Student: The target is an ADP-ribosylation factor from Amoebozoa.

Target sequence: MNFSEIFPKKDMKFLMVGLDDAGKTTILKKLELGEIVTTTPTIGFNVESVQSKNTNITVWDIGGPDKIRPSWRQYYQGVKGLIFVVDSSDLDRIQEASEELHKMLNEDELRDIVLLVLCNKVDLQNSMDVTEVESKLHLYSIPYHRWFIQGTCATTMDGLYEGFDWLSKKF

Starting minibinder: QKLSDKEIEKIMLALIKVSRNPFDENLYKKILEAVRKYIKNPEDVKKAEEFIEKVKEEAKKADLEEAQEIYRKAMYELYKFLKSL

This is the structural model for those sequences.
Amino acid sequence: MNFSEIFPKKDMKFLMVGLDDAGKTTILKKLELGEIVTTTPTIGFNVESVQSKNTNITVWDIGGPDKIRPSWRQYYQGVKGLIFVVDSSDLDRIQEASEELHKMLNEDELRDIVLLVLCNKVDLQNSMDVTEVESKLHLYSIPYHRWFIQGTCATTMDGLYEGFDWLSKKF
Amino acid sequence: QKLSDKEIEKIMLALIKVSRNPFDENLYKKILEAVRKYIKNPEDVKKAEEFIEKVKEEAKKADLEEAQEIYRKAMYELYKFLKSL
């Protein structure tokens, strides 16, 4: 599967975010878009990015200390899509994930993005199914962002092509 | 009538399920059952049922992917209606 060709004709900038341990780095590696570059803009805020010919994906953990959140805004300019990664097996933190998602969707700089939710780790025993995650994230309350939710298992790549194919077709 | 957040979630979960399987008649019936169960005012039940029926009629003219999108786009409108009650 060659994700570098999904967006061959446009410059595309994406953010990929989610709580720690949602599987974001594994997904980023499976896309095989190039070398992952890690930066630390400030202590406690680690950012991973890849740049392919037409595609940039910038990745960080949400939910950290409030003092770090203002530093996120430096990455918002020119973003076309937000990829939100959720651990389907993490029932204890799904409400926190929902709150963080909606905070980001309310940012003025992110008003026009397209949202892809990756409901990751659907292969784990006792994970929520995709419809339960969709409900608990309150995606139905989003008034104007176009969005899609896709169940994934990043280690096997199940669902990754389908999610990114949907996203690519919005541009 | 004022629906609790939990009652709204129950109705919306039923719509989410039909949105993923838009041609499943049993799931369609379940969204109608949820609307009838939680909305007490008969005129508000009728409004919700008419909206959901319009969505189904539009979706059944489409292929699976387009039908799912039709239901997804309908979700905010139903949610907004339920919040207004």

Tutor: Every structure and binding effect here is computed by a model, not measured.

Student: What is the expected binding outcome of lysine in place of the binder's Leu13?

Tutor: Probably unchanged binding. Leu13, in helix 1, rests against the target's Thr131, whereas lysine forms a salt bridge with the target's Glu132. Other polar contacts come and go, and the gains may simply offset the losses. Leucine stays.

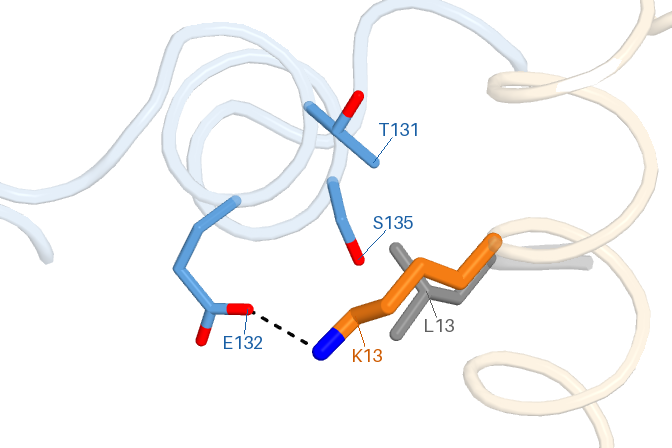
Lysine in place of Leu13 near the target's Thr131, Glu132 and Ser135, with the old side chain gray, the new one orange and target residues blue. Only one of the repeated predictions is pictured each time, with dashes for its possible hydrogen bonds; a bond that most other predictions lack is treated as absent in the text.

Student: Does lysine in place of Glu9 improve binding, or is it a liability?

Tutor: Neither; it's predicted to be neutral. Glu9, in helix 1, hydrogen-bonds to the target's His138, while lysine only grazes that residue and the target's Tyr140. The bond seems dispensable, but glutamate stays.

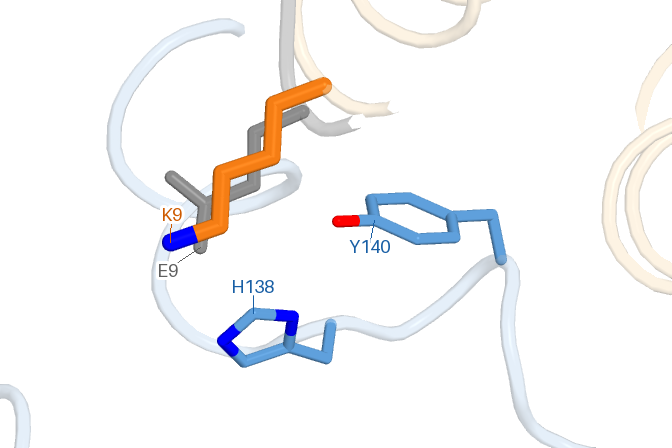
Lysine in place of Glu9, with the target's His138 and Tyr140.

Student: With glutamate in place of Arg20 and lysine in place of Arg72, is binding tightened or loosened?

Tutor: Seemingly neither, in the model. In helix 1, Glu20 keeps the target's Thr131, loses Val130 and brings a like charge near Glu134. In helix 4, Lys72 loses the target's Phe148 but still lies against Trp147 and hydrogen-bonds to its backbone, which may be the more important contact. Neither substitution is kept.

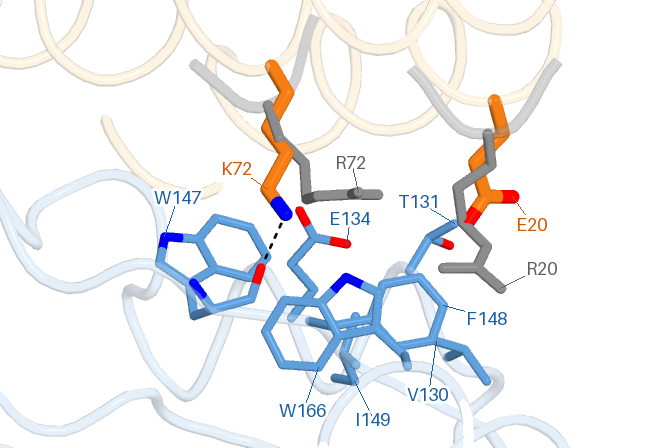
Glutamate in place of Arg20 and lysine in place of Arg72, with target residues including Thr131, Glu134 and Trp147.

Student: Is binding lost with glutamine in place of Ser19?

Tutor: No, it's expected to be preserved. Ser19, in helix 1, only brushes the target's Glu134, and glutamine finds no lasting partner, so little seems at stake here. Serine stays.

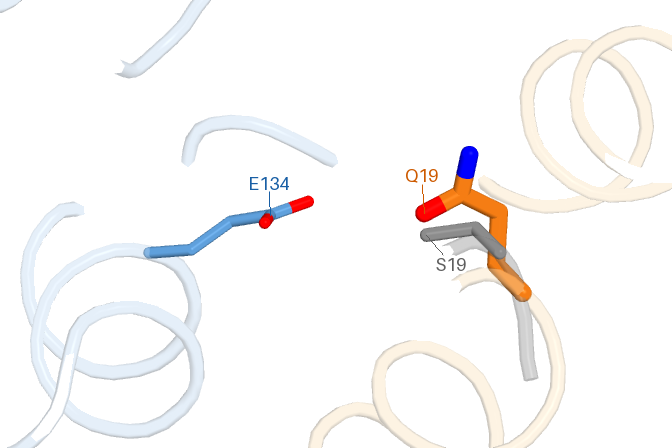
Glutamine in place of Ser19, with the target's Glu134.

Student: What is the expected outcome of phenylalanine in place of Ile16 and histidine in place of Lys17?

Tutor: Probably much diminished binding. Ile16, in helix 1, nestles among the target's Thr131, Glu134, Ser135 and Tyr140. Phenylalanine leaves the last two and reaches toward Val130, Trp147 and Ile149, while His17 meets the target's Thr131 as lysine did. The bulky ring may disturb the fit, though the paired substitutions can't be judged separately. Both are dropped.

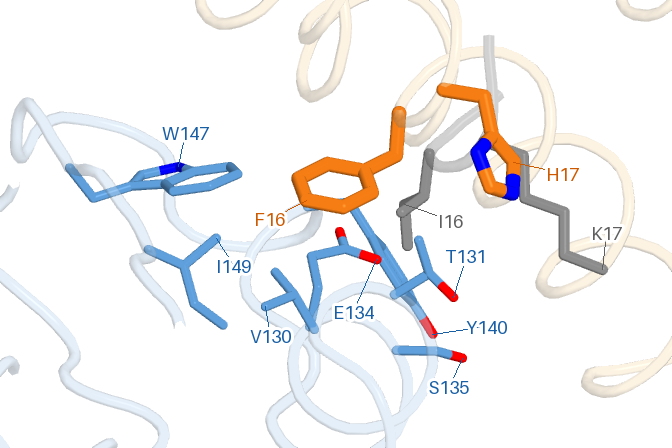
Phenylalanine in place of Ile16 and histidine in place of Lys17, with target residues including Thr131, Tyr140 and Trp147.

Student: Do isoleucine in place of Met12 and serine in place of Tyr79 help, or are they a liability?

Tutor: They're a large predicted liability. Both positions, in helices 1 and 4 respectively, still touch the target's Tyr140, but Ser79 loses the target's Ser141. Trading a broad ring and a flexible chain for shorter groups plausibly leaves Tyr140 less well covered. Either could be responsible, and neither is kept.

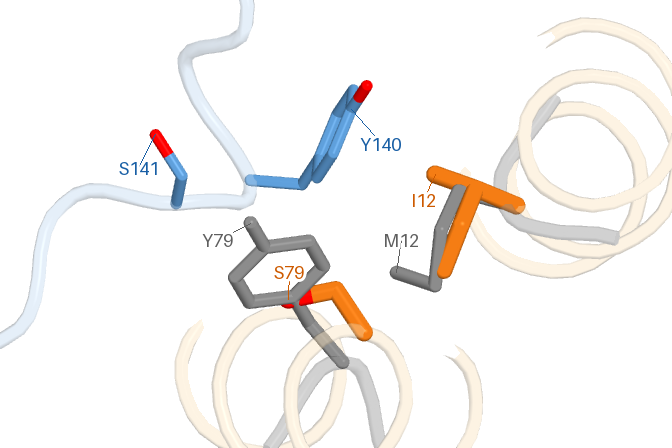
Serine in place of Tyr79 and isoleucine in place of Met12, with the target's Tyr140 and Ser141.

Student: With lysine in place of Arg20 and asparagine in place of Tyr79, is binding tightened or loosened?

Tutor: Loosened, by the look of the prediction. Lys20 gives up the target's Val130 and gains a salt bridge with Glu134. Asn79, like serine, keeps the target's Tyr140 but loses Ser141. Both pairs that remove Tyr79 fare poorly, which suggests its ring matters without isolating it. The starting sequence remains the working design.

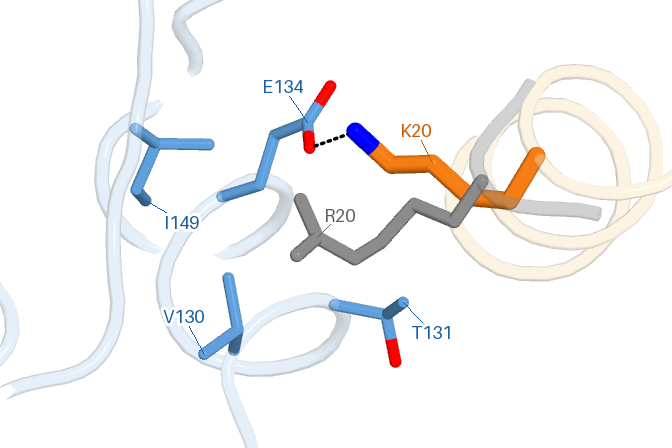
Lysine in place of Arg20, with the target's Val130, Thr131, Glu134 and Ile149.

Student: Is binding lost with histidine in place of Tyr76?

Tutor: Yes, predicted binding declines. Tyr76, in helix 4, spans the target's Ser141, Ile142 and Pro143. Histidine no longer reaches Ser141, and the binder's Arg72 loses its hydrogen bond to the target's Trp147 backbone. A smaller, more polar ring probably covers this patch less well, so tyrosine stays.

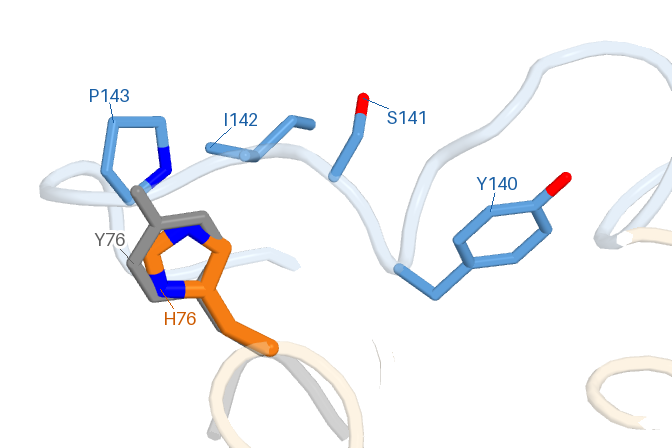
Histidine in place of Tyr76, with the target's Tyr140, Ser141, Ile142 and Pro143.

Student: What is the expected outcome of arginine in place of Met75?

Tutor: Probably improved binding. Met75, in helix 4, lies against the target's Tyr140 and Trp147. Arginine keeps those contacts and adds a salt bridge with the target's Glu134. Its long stem can apparently stand in for methionine while its charged tip reaches the acid. The binder's Arg72 also shifts its hydrogen bond to the target's His145 backbone and leans on Arg146. Arg75 joins the working design.

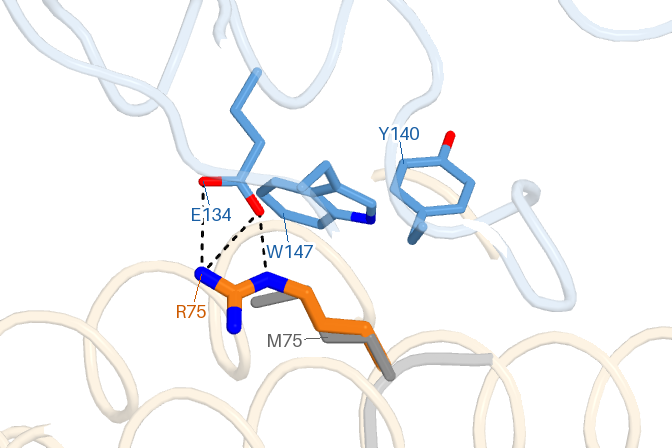
Arginine in place of Met75, with the target's Glu134, Tyr140 and Trp147.

Student: Does lysine in place of Glu65 improve binding, or is it a liability?

Tutor: It's a liability in the model. Glu65, in helix 4, just skims the target's Lys169 and Lys170, and lysine makes no stable contact. The binder's Glu69 loses a salt bridge with the target's Arg146, and Arg72 slips off the target's His145 and Arg146. Positive charge facing this basic region may unsettle the neighbouring contacts. Glutamate stays.

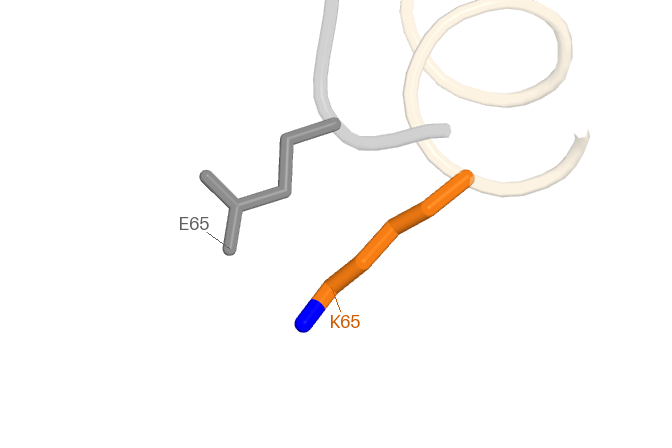
Lysine in place of Glu65, with the old binder laid onto the new pose and no target residue close enough to draw.

Student: With lysine in place of Leu13, now alongside Arg75, is binding tightened or loosened?

Tutor: Seemingly neither, as modelled. Lysine again trades the target's Thr131 for a salt bridge with Glu132, and also touches Ser135. An exposed salt bridge may bring little, since water already satisfies those charges well. Leucine stays.

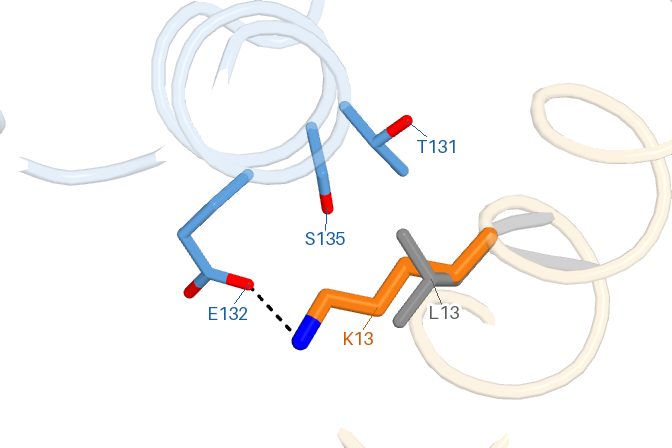
Lysine in place of Leu13, with the target's Thr131, Glu132 and Ser135.

Student: Is binding lost with proline in place of Arg20?

Tutor: Yes, predicted binding declines sharply. Arg20 touches the target's Val130, while proline holds nothing, and the binder's Glu69 and Arg72 lose their grip on the target's Arg146. Glutamate was tolerated here in an earlier pair, so losing the positive charge is an unlikely explanation. Proline lacks the backbone hydrogen that a helix needs and may distort helix 1. It is dropped.

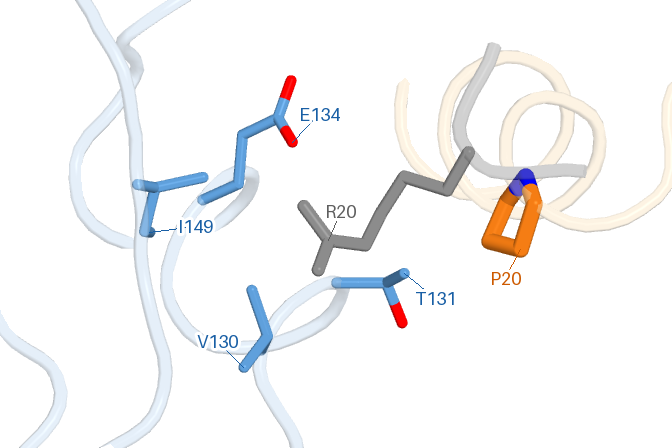
Proline in place of Arg20, with the target's Val130, Thr131, Glu134 and Ile149.

Student: What is the expected outcome of valine in place of Arg20 and glutamine in place of Arg72?

Tutor: Probably diminished binding. Val20 loses the target's Val130 and scarcely reaches Thr131. Gln72 keeps the target's Trp147 but loses Arg146 and the hydrogen bond to the His145 backbone, and the binder's Glu69 salt bridge goes too. Shorter reach at either position could explain it. Both arginines stay.

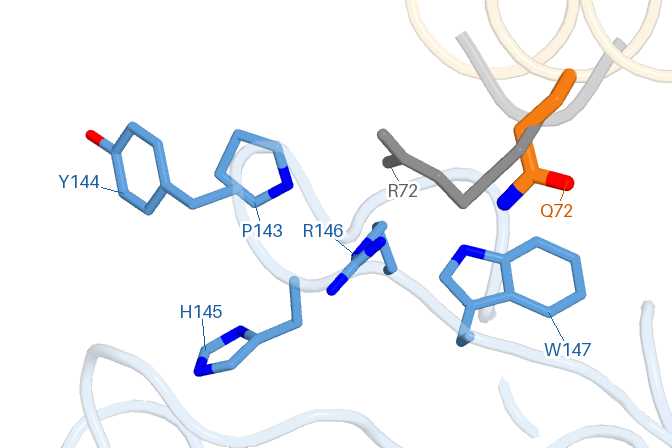
Glutamine in place of Arg72, with target residues including His145, Arg146 and Trp147.

Student: Does phenylalanine in place of Tyr76 improve binding, or is it a liability?

Tutor: Neither; it's predicted to be neutral. Phenylalanine covers the target's Ser141, Ile142 and Pro143 just as tyrosine does. Taken with the histidine result, that suggests the six-membered ring matters and the hydroxyl is optional. The working design keeps tyrosine.

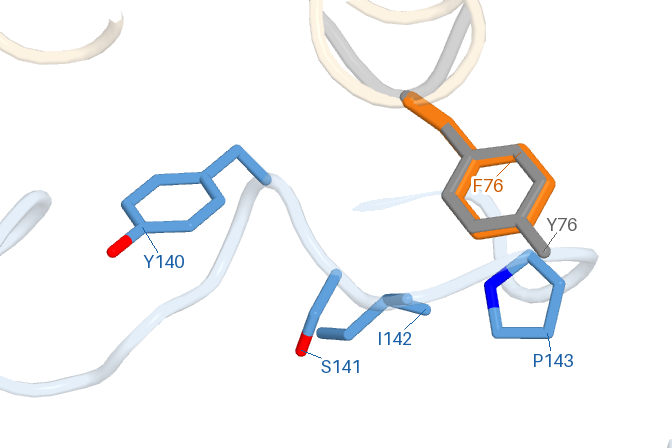
Phenylalanine in place of Tyr76, with the target's Tyr140, Ser141, Ile142 and Pro143.

Student: With lysine in place of Leu32 and tyrosine in place of Arg72, is binding tightened or loosened?

Tutor: Tightened, going by the model. Position 32, in helix 2, has no lasting contact with the target before or after. Tyr72 lies against the target's Arg146 and Trp147, as arginine did, and hydrogen-bonds to the backbone of Trp147 as well as His145. A neutral ring may suit this basic spot, although Lys32 could contribute indirectly. Both enter the working design.

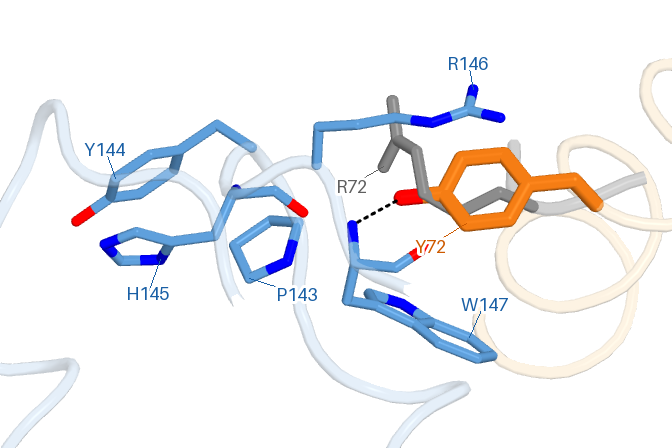
Tyrosine in place of Arg72, with target residues including His145, Arg146 and Trp147.

Student: Is binding lost with glutamine in place of Tyr72?

Tutor: Yes, predicted binding falls steeply. Glutamine keeps its contact and backbone hydrogen bond with the target's Trp147, but lets go of His145 and Arg146. Since the binder's Lys32 is unchanged, this isolates position 72, where spanning the whole stretch appears valuable. Tyrosine stays.

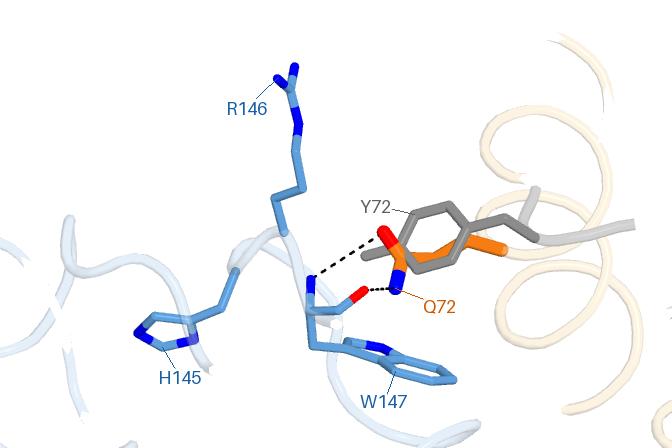
Glutamine in place of Tyr72, with the target's His145, Arg146 and Trp147.

Student: What is the expected outcome of isoleucine in place of Glu69?

Tutor: Probably diminished binding. Glu69, in helix 4, forms a salt bridge with the target's Arg146. Isoleucine finds no partner, and the binder's Tyr72 also loses contact with Arg146, suggesting that the acid holds that arginine against the ring. Glutamate stays.

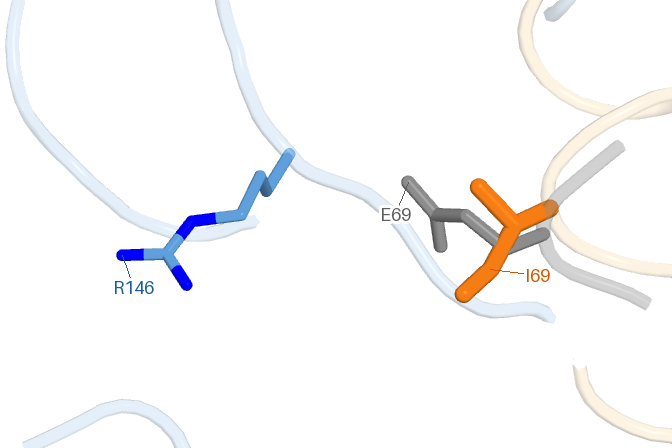
Isoleucine in place of Glu69, with the target's Arg146.

Student: Which design comes out best overall?

Tutor: The one carrying Lys32, Tyr72 and Arg75. It is predicted to bind far better than the start, with a confidently modelled interface.

Final sequence: QKLSDKEIEKIMLALIKVSRNPFDENLYKKIKEAVRKYIKNPEDVKKAEEFIEKVKEEAKKADLEEAQEIYYKARYELYKFLKSL

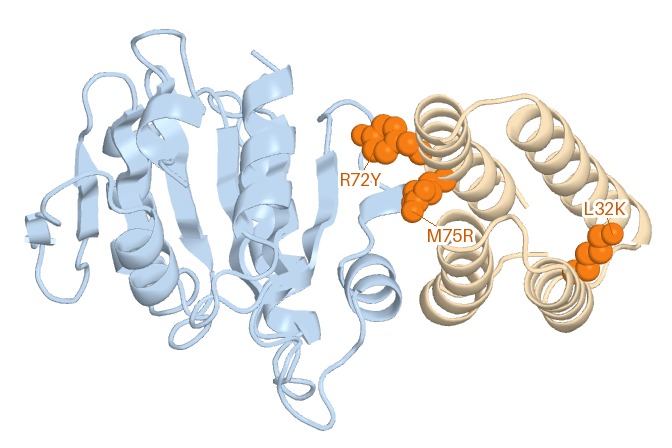
The final complex, with the target pale blue, the binder pale orange and the side chains that differ from the start as orange spheres.

Student: So what does this target want from a binder?

Tutor: The predictions favor an interface carried mainly by helix 4. They prefer glutamate at 69 for the target's Arg146, tyrosine at 72 along the target's His145 to Trp147, and arginine at 75 to touch the target's Tyr140 and Trp147 while pairing with Glu134. Position 76 suits tyrosine or phenylalanine over the target's Ser141 to Pro143.

With less certainty, because they change only in pairs, the predictions favor the binder's Tyr79 and Met12 around the target's Tyr140, and Ile16 against the target's helix at Thr131 to Ser135. Binder positions 9, 13 and 19 tolerate the substitutions tried, and a new salt bridge alone is no promise of improvement. The predictions argue against proline at 20, lysine at 65, removing the acid at 69, and smaller polar side chains in place of the rings at 72, 76 and probably 79.